The target is acetaldehyde dehydrogenase from Alphaproteobacteria.

Target sequence: MSPDLLPARVIATEAARKLLAEIKAEHGPVIFVQSGGCCDGSSPMCFKDGDYLIGSRDVRLGEVDGTPVWISESLYEIWKHSQMILDAAPGHGAGFSLDTGRGMCFLSKARVFSDAEWQALEA

Starting minibinder sequence: HPPPPLRYILEVQLDPDVEVDVDEIKSRNPNIVDIRLNEKLVFLFAHIMIEADSEEEAERVKDSILDYLSQFSELNEDNVPLPQVR

Modelled complex:
């Protein structure tokens, strides 16, 4: 199985990449964490690198412009069949996340992998 | 100087029509530093900041919060993560 043929588990819209770049310019390196909630409309939290202590039950789902995206093991069982699409929209943010209070906030969308995509990932 | 307590974040997805009494939740759990509600699309989330002296204590606080909230909302209580933050 060639890793070059695997679909990305995480992709991002242009809006999400722009918001991420603004946050990185202000705060330095960051991470994303999807640690609760289901796939539909869940808010990933954005933390400064080092402020969220990655544990043994966290799975690295992928990355966006060099920023890792972590997900809990239990949520990974739900998300593993779907591509996470990190997006951004007007809003007040999500809890303790760095996007809080900025006017734009991150959100997660899901696209179910095709049978071919899933076959490639399952290997 | 006593060492600072450890901090943990609990995220709980609640049924969207649940009325959450933040003050009542805080009054039941003195380890709770902050609660923030996020109404996103059709979902309701509670993000709860917990301070505790150990992971074991933090897990007990988590279980207490989930037990209480389960009276008002259907919860997924299996493998609920309790990540530590700085």

All structures and binding effects described here are computed predictions, not laboratory measurements.

## M49W

Binder M49, on strand 3, rests against target F96. Would the M49W mutant be predicted to bind better or worse than the starting design, our first reference?

Worse. It has no dependable placement on the target, perhaps because tryptophan is too bulky here.

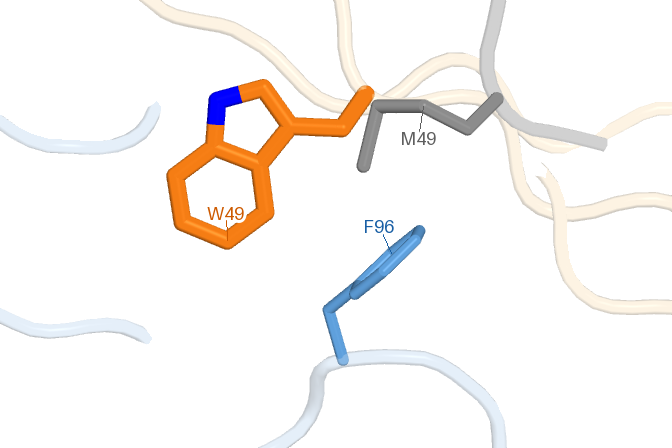
Binder swap M49W beside target F96, with the old side chain gray, the new one orange and the target blue. In every panel, a dashed line is a polar contact in that particular model; some don't hold up in repeat predictions, and the text doesn't count them.

## Q13R, R36L, M49T, R86W

Binder Q13 has no steady contact, R36 hydrogen-bonds to target G95, M49 meets target F96, and R86 pairs backbones with target D51. Are Q13R, R36L, M49T and R86W together predicted to harm binding?

Yes, likely harmful. The mutant finds no clear position, and no single swap can be blamed.

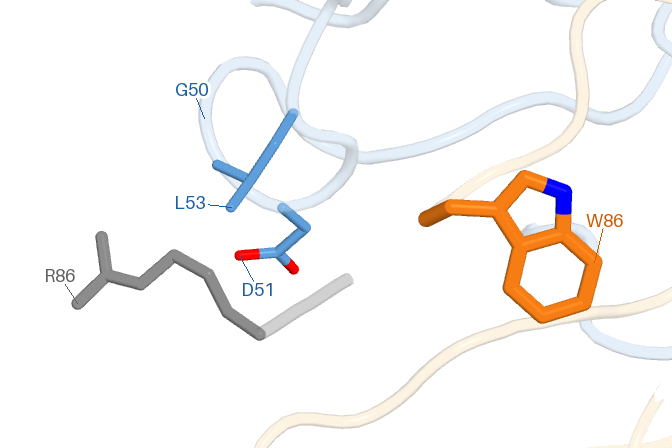
Binder R86W, overlaid on the reference pose, near target G50, D51 and L53.

## E11T, K40T, M49Y, N79L

Binder E11 and K40 hydrogen-bond to target G36 and S43 respectively, M49 touches target F96, and N79 grazes target S74. What happens to predicted binding with E11T, K40T, M49Y and N79L?

It gets weaker. Placement becomes uncertain, possibly because the short threonines cannot reach the old partners.

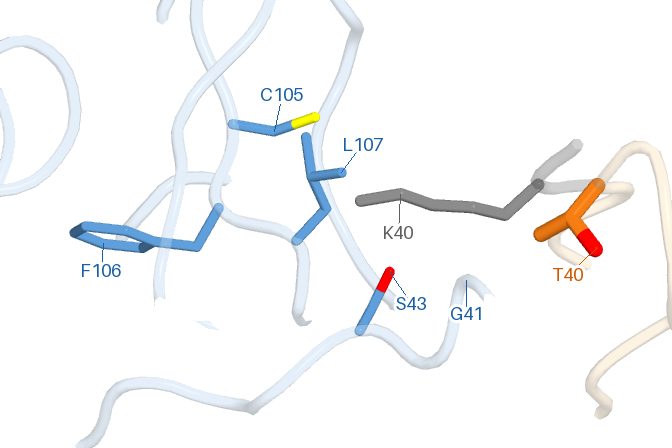
Binder K40T, overlaid on the reference pose, near target S43, F106 and L107.

## Q13Y

Binder Q13, on strand 1, lacks a steady partner. Would Q13Y be expected to bind better or worse than the reference?

Neither; about the same. Tyrosine hydrogen-bonds to the backbone of target G36, but the binder sits differently, and the swap is not kept.

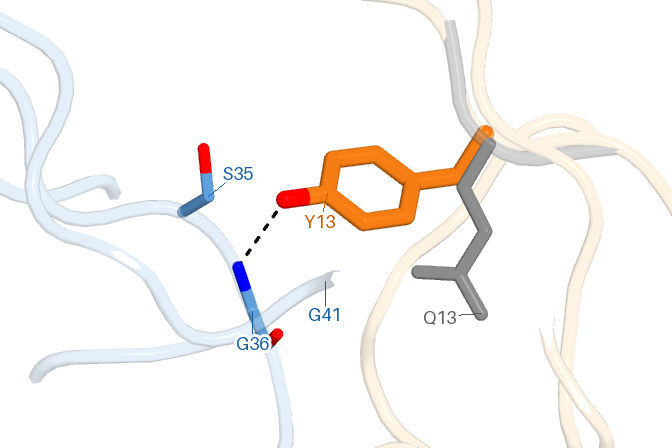
Binder Q13Y near target S35, G36 and G41, with the reference overlaid on the new pose.

## D34L

Binder D34, on strand 2, lies against target F96. Is D34L predicted to harm binding?

No, likely neutral. Leucine touches the same ring, suggesting that this contact needs no charge. The reference keeps D34.

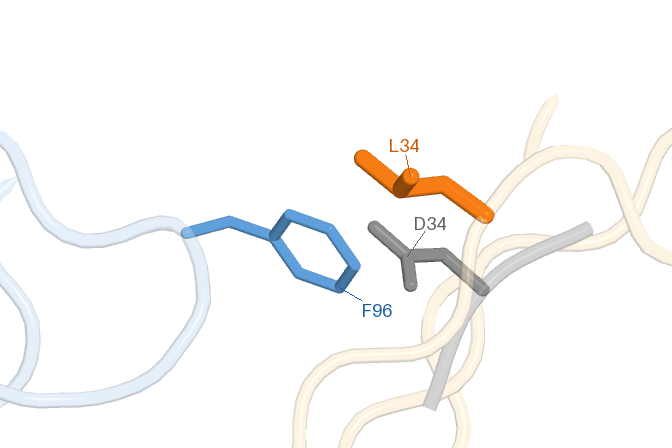
Binder D34L beside target F96.

## I9N, F43I, I48L, R86A

Binder I9 touches target F47 and F96, F43 meets target D40 and G41, I48 grazes target F96, and R86 holds target D51. What happens to modelled binding with I9N, F43I, I48L and R86A?

It is roughly unchanged, and the reference stays. The binder docks differently, with N9 bonding to target D51 and L53, and A86 to target A110. These contacts may offset those lost.

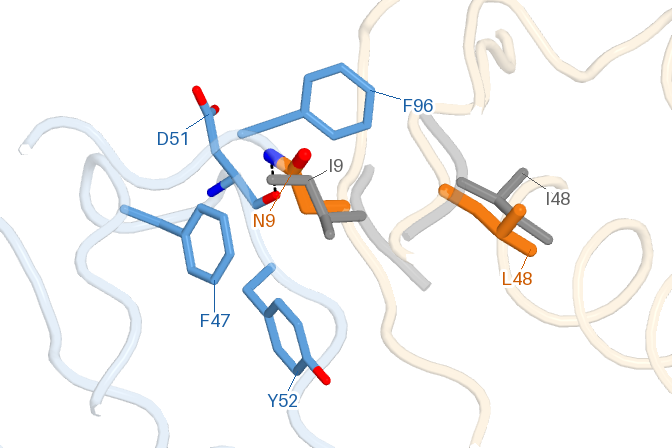
Binder I9N and I48L near target F47, D51, Y52 and F96, with the reference overlaid on the new pose.

## H47Y

Binder H47, on strand 3, sits against the target loop of A94, G95 and F96. Would H47Y be predicted to bind better or worse?

Far better, and this mutant becomes the reference. Tyrosine keeps those contacts and reaches target M45, while binder E11 gains a hydrogen bond to target S35. The longer aromatic side chain probably fills space that histidine leaves empty.

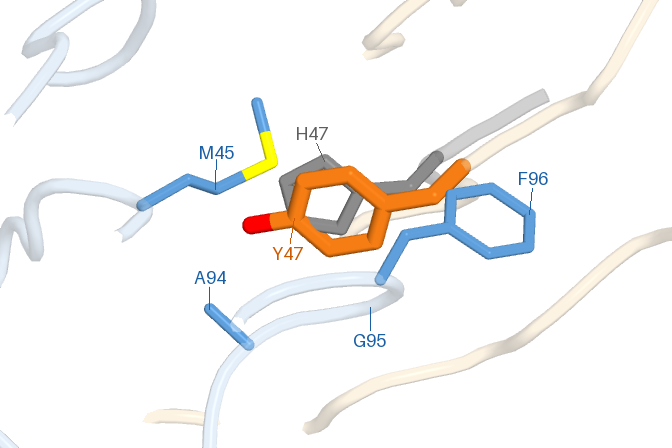
Binder H47Y among target M45, A94, G95 and F96.

## R86Y

The binder's last residue, R86, pairs backbones with target D51 and touches target L53. Is R86Y expected to harm binding?

Yes, likely very harmful. The binder shifts, and tyrosine lies against target Y52 without the backbone pairing. Binder N38 also loses its bond to target G93. A side chain can apparently influence whether its backbone stays paired.

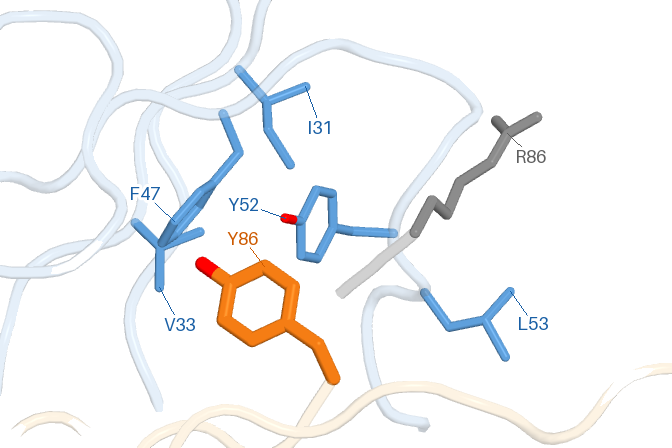
Binder R86Y near target F47, Y52 and L53, with the reference overlaid on the new pose.

## Q84E

Binder Q84, on strand 4, touches target L53 and pairs with its backbone. What happens to predicted binding with Q84E?

It gets much weaker. The binder shifts, E84 has no steady contact, and binder R86 loses its bond to target D51. A negative charge may be unwelcome near that aspartate.

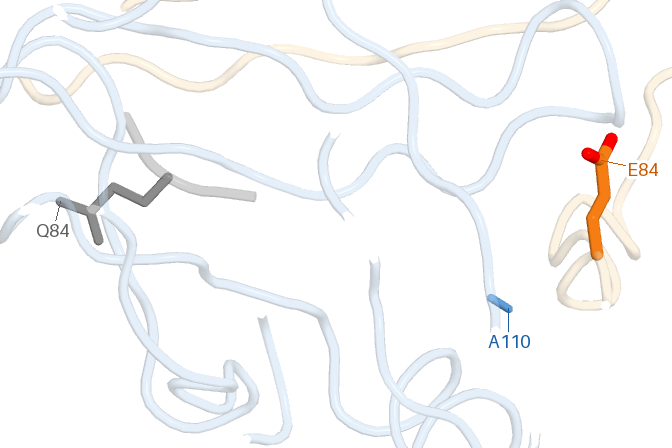
Binder Q84E and target A110, with the reference overlaid on the new pose.

## E11N, Y47I, I48S, R86N

Binder E11 bonds to target S35 and G36, Y47 spans target M45 and F96, I48 grazes that phenylalanine, and R86 holds target D51. Would a mutant with E11N, Y47I, I48S and R86N be expected to bind better or worse?

Far worse. No reliable arrangement emerges. Losing the tyrosine ring is one plausible cause among several.

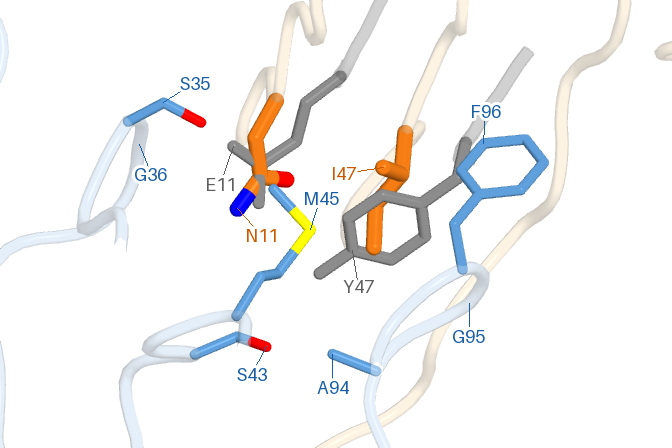
Binder Y47I and E11N near target S35, G36, M45 and F96.

## I9V, R36F, L41Y, Y47W

Binder I9, R36 and Y47 all touch target F96, while binder L41 meets target G41. Are I9V, R36F, L41Y and Y47W together predicted to harm binding?

Yes, severely. The mutant cannot be placed with confidence. The larger rings may crowd the interface, though their effects cannot be separated.

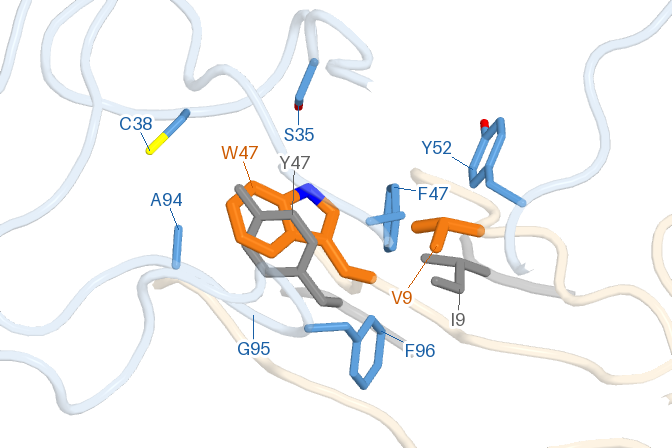
Binder Y47W and I9V near target S35, F47 and F96.

## E11A, Q13N, F43R, V85K

Binder E11 bonds to target S35 and G36, Q13 brushes target G37, F43 meets target G41, and V85 touches target Y52. What happens to computed binding with E11A, Q13N, F43R and V85K?

It weakens sharply. The docking is unresolved. Alanine cannot make glutamate's side-chain bonds, and charges replace hydrophobic contacts, so either could contribute.

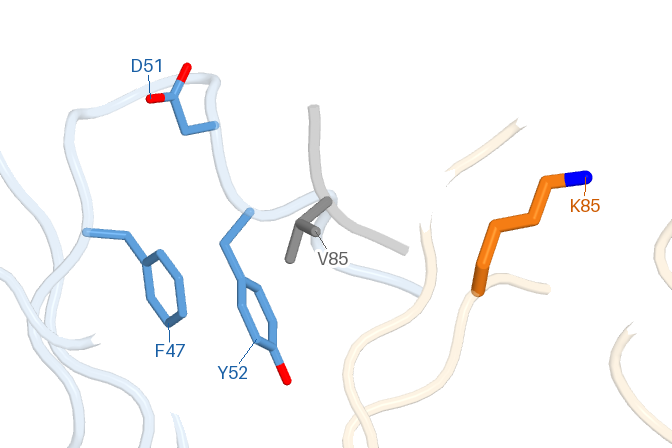
Binder V85K, overlaid on the reference pose, near target F47, D51 and Y52.

## V85A

V85, in the binder's tail, leans on target Y52. Would V85A alone be predicted to bind better or worse?

Far worse. The binder has no settled position, suggesting that alanine is too small to cover the tyrosine ring as valine does.

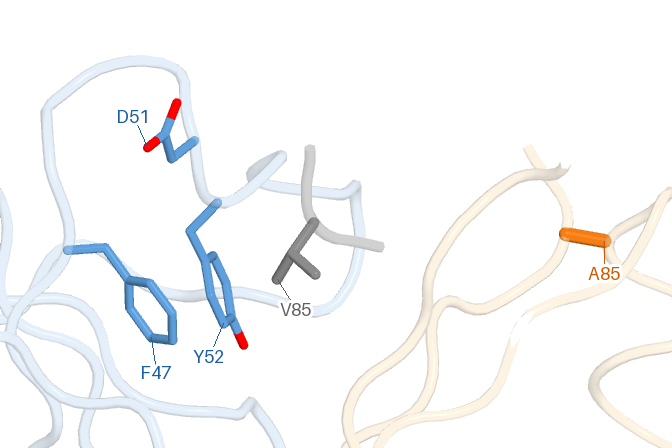
Binder V85A, overlaid on the reference pose, near target F47, D51 and Y52.

## L41P

L41, in a binder loop, touches target G41. Is L41P expected to harm binding?

Yes, greatly. The binder shifts, proline makes no steady contact, and binder N38 and K40 lose their bonds to target G93 and S43 respectively. Proline's constrained backbone probably reshapes the loop.

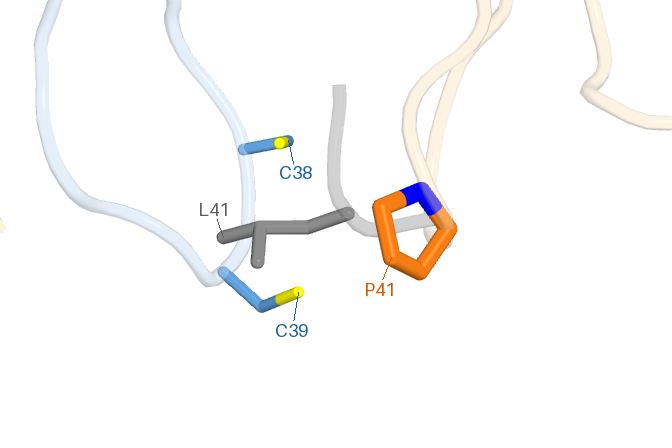
Binder L41P near target C38 and C39, with the reference overlaid on the new pose.

## I9F, E11M, D34Y, Y47M

Binder I9, D34 and Y47 gather around target F96, and binder E11 bonds to target S35 and G36. What happens to predicted binding with I9F, E11M, D34Y and Y47M?

It gets much weaker. No trustworthy complex emerges, perhaps reflecting both disturbed packing and the loss of polar groups.

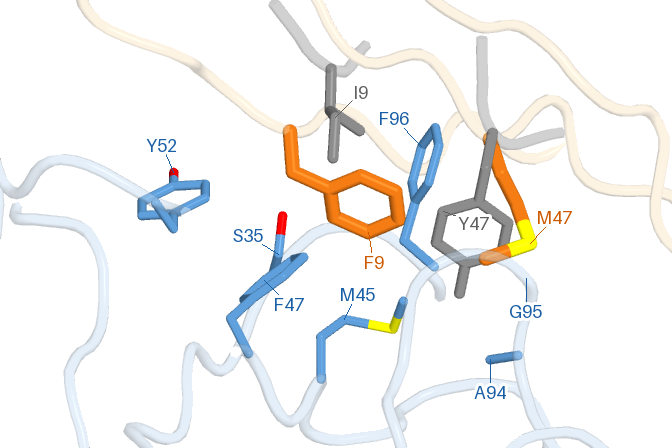
Binder Y47M and I9F near target M45, F47, Y52 and F96.

## V85S

Binder V85 offers target Y52 a branched, nonpolar surface. Would V85S be expected to bind better or worse than the reference?

Far worse. As with alanine, placement is uncertain. Serine is small and polar, which supports the idea that this spot needs hydrophobic bulk.

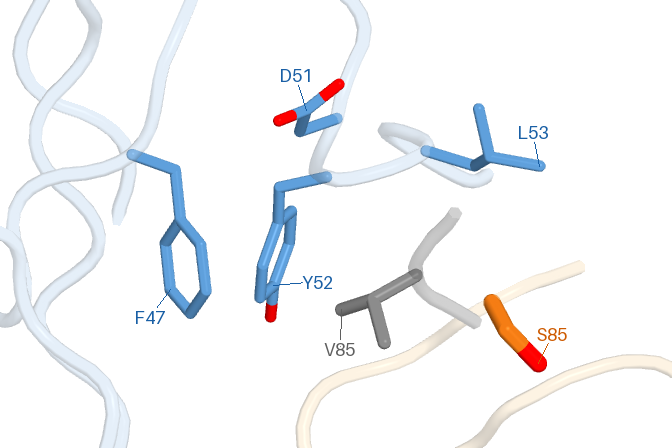
Binder V85S, overlaid on the reference pose, near target D51, Y52 and L53.

## F45L, D67A, P81K, P83A

Binder F45, on strand 3, touches target G36, while D67, on helix 2, has no steady contact. On binder strand 4, P81 grazes target S72 and P83 meets target Y52. Are F45L, D67A, P81K and P83A together predicted to harm binding?

No, likely very beneficial, and all four join H47Y in the reference. Binder K81 forms a salt bridge with target D58, hydrogen-bonds to target Y52 and lies against target S72. Binder L45 and A83 keep the old partners, and A67 still has none.

Elsewhere, binder Y47 replaces E11 in bonding to target S35, binder Q13 gains a bond to target G37, and binder N38 loses one to target G93. The lysine is a tempting explanation, but no mutant isolates it.

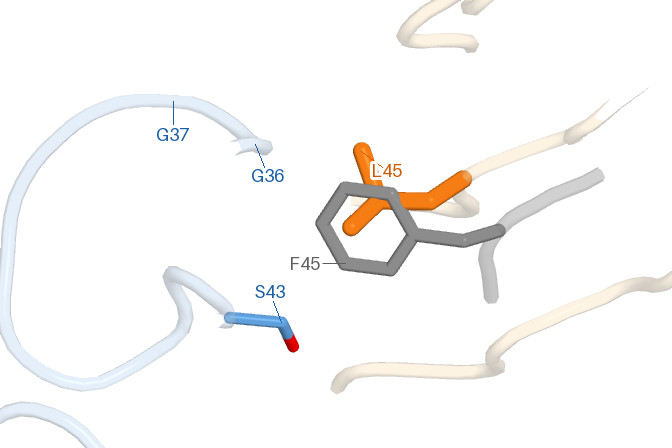
Binder F45L near target G36, G37 and S43.

## I9L

Binder I9, on strand 1, touches target F47 and F96. What happens to modelled binding with I9L?

It gets weaker, so I9 stays. Leucine keeps target F96 but trades target F47 for M45, and binder K40 stops pressing against target G41. Isoleucine's branching may fit the two rings better in this orientation.

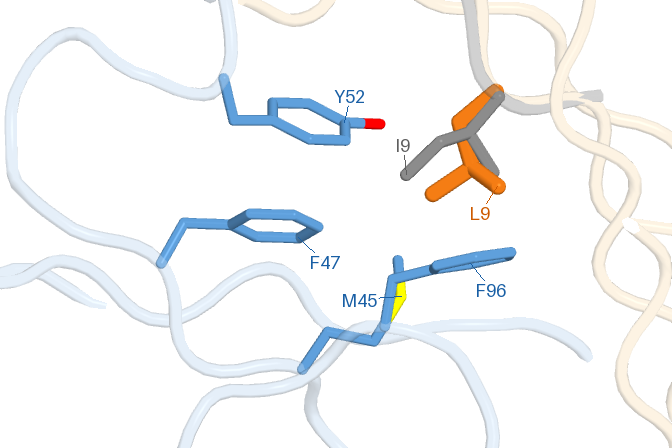
Binder I9L among target M45, F47, Y52 and F96.

## What does this target want?

The best design carries F45L, H47Y, D67A, P81K and P83A. It is predicted to bind far better than the start, with a confidently modelled interface.

Final sequence: HPPPPLRYILEVQLDPDVEVDVDEIKSRNPNIVDIRLNEKLVFLLAYIMIEADSEEEAERVKDSILAYLSQFSELNEDNVKLAQVR

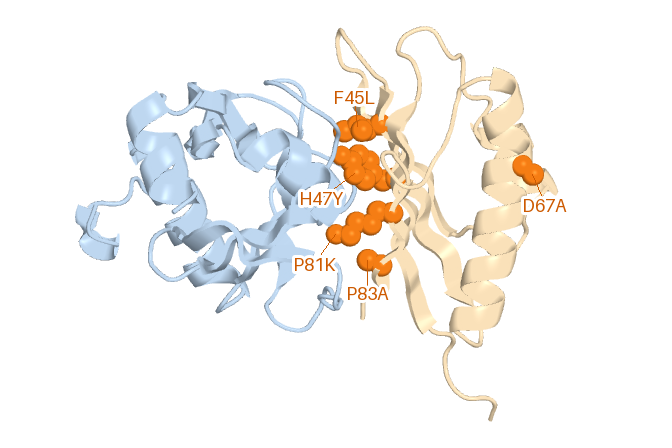
The final complex, with the target pale blue, the binder pale orange and side chains that differ from the start as orange spheres.

The predictions favor surrounding target F96 with binder I9, R36, M49 and especially Y47, the only swap shown to help alone. Binder position 34 accepts aspartate or leucine. Polar binder residues E11, Q13, N38 and K40 supply hydrogen bonds along the target's glycine-rich stretch from G36 to S43.

Near target Y52, they favor valine at binder position 85, backbone pairing through binder Q84 and R86, and possibly lysine at 81 to meet target D58.

They disfavor binders with a small residue at 85, glutamate at 84, tyrosine at 86, proline at 41, tryptophan at 49 or leucine at 9.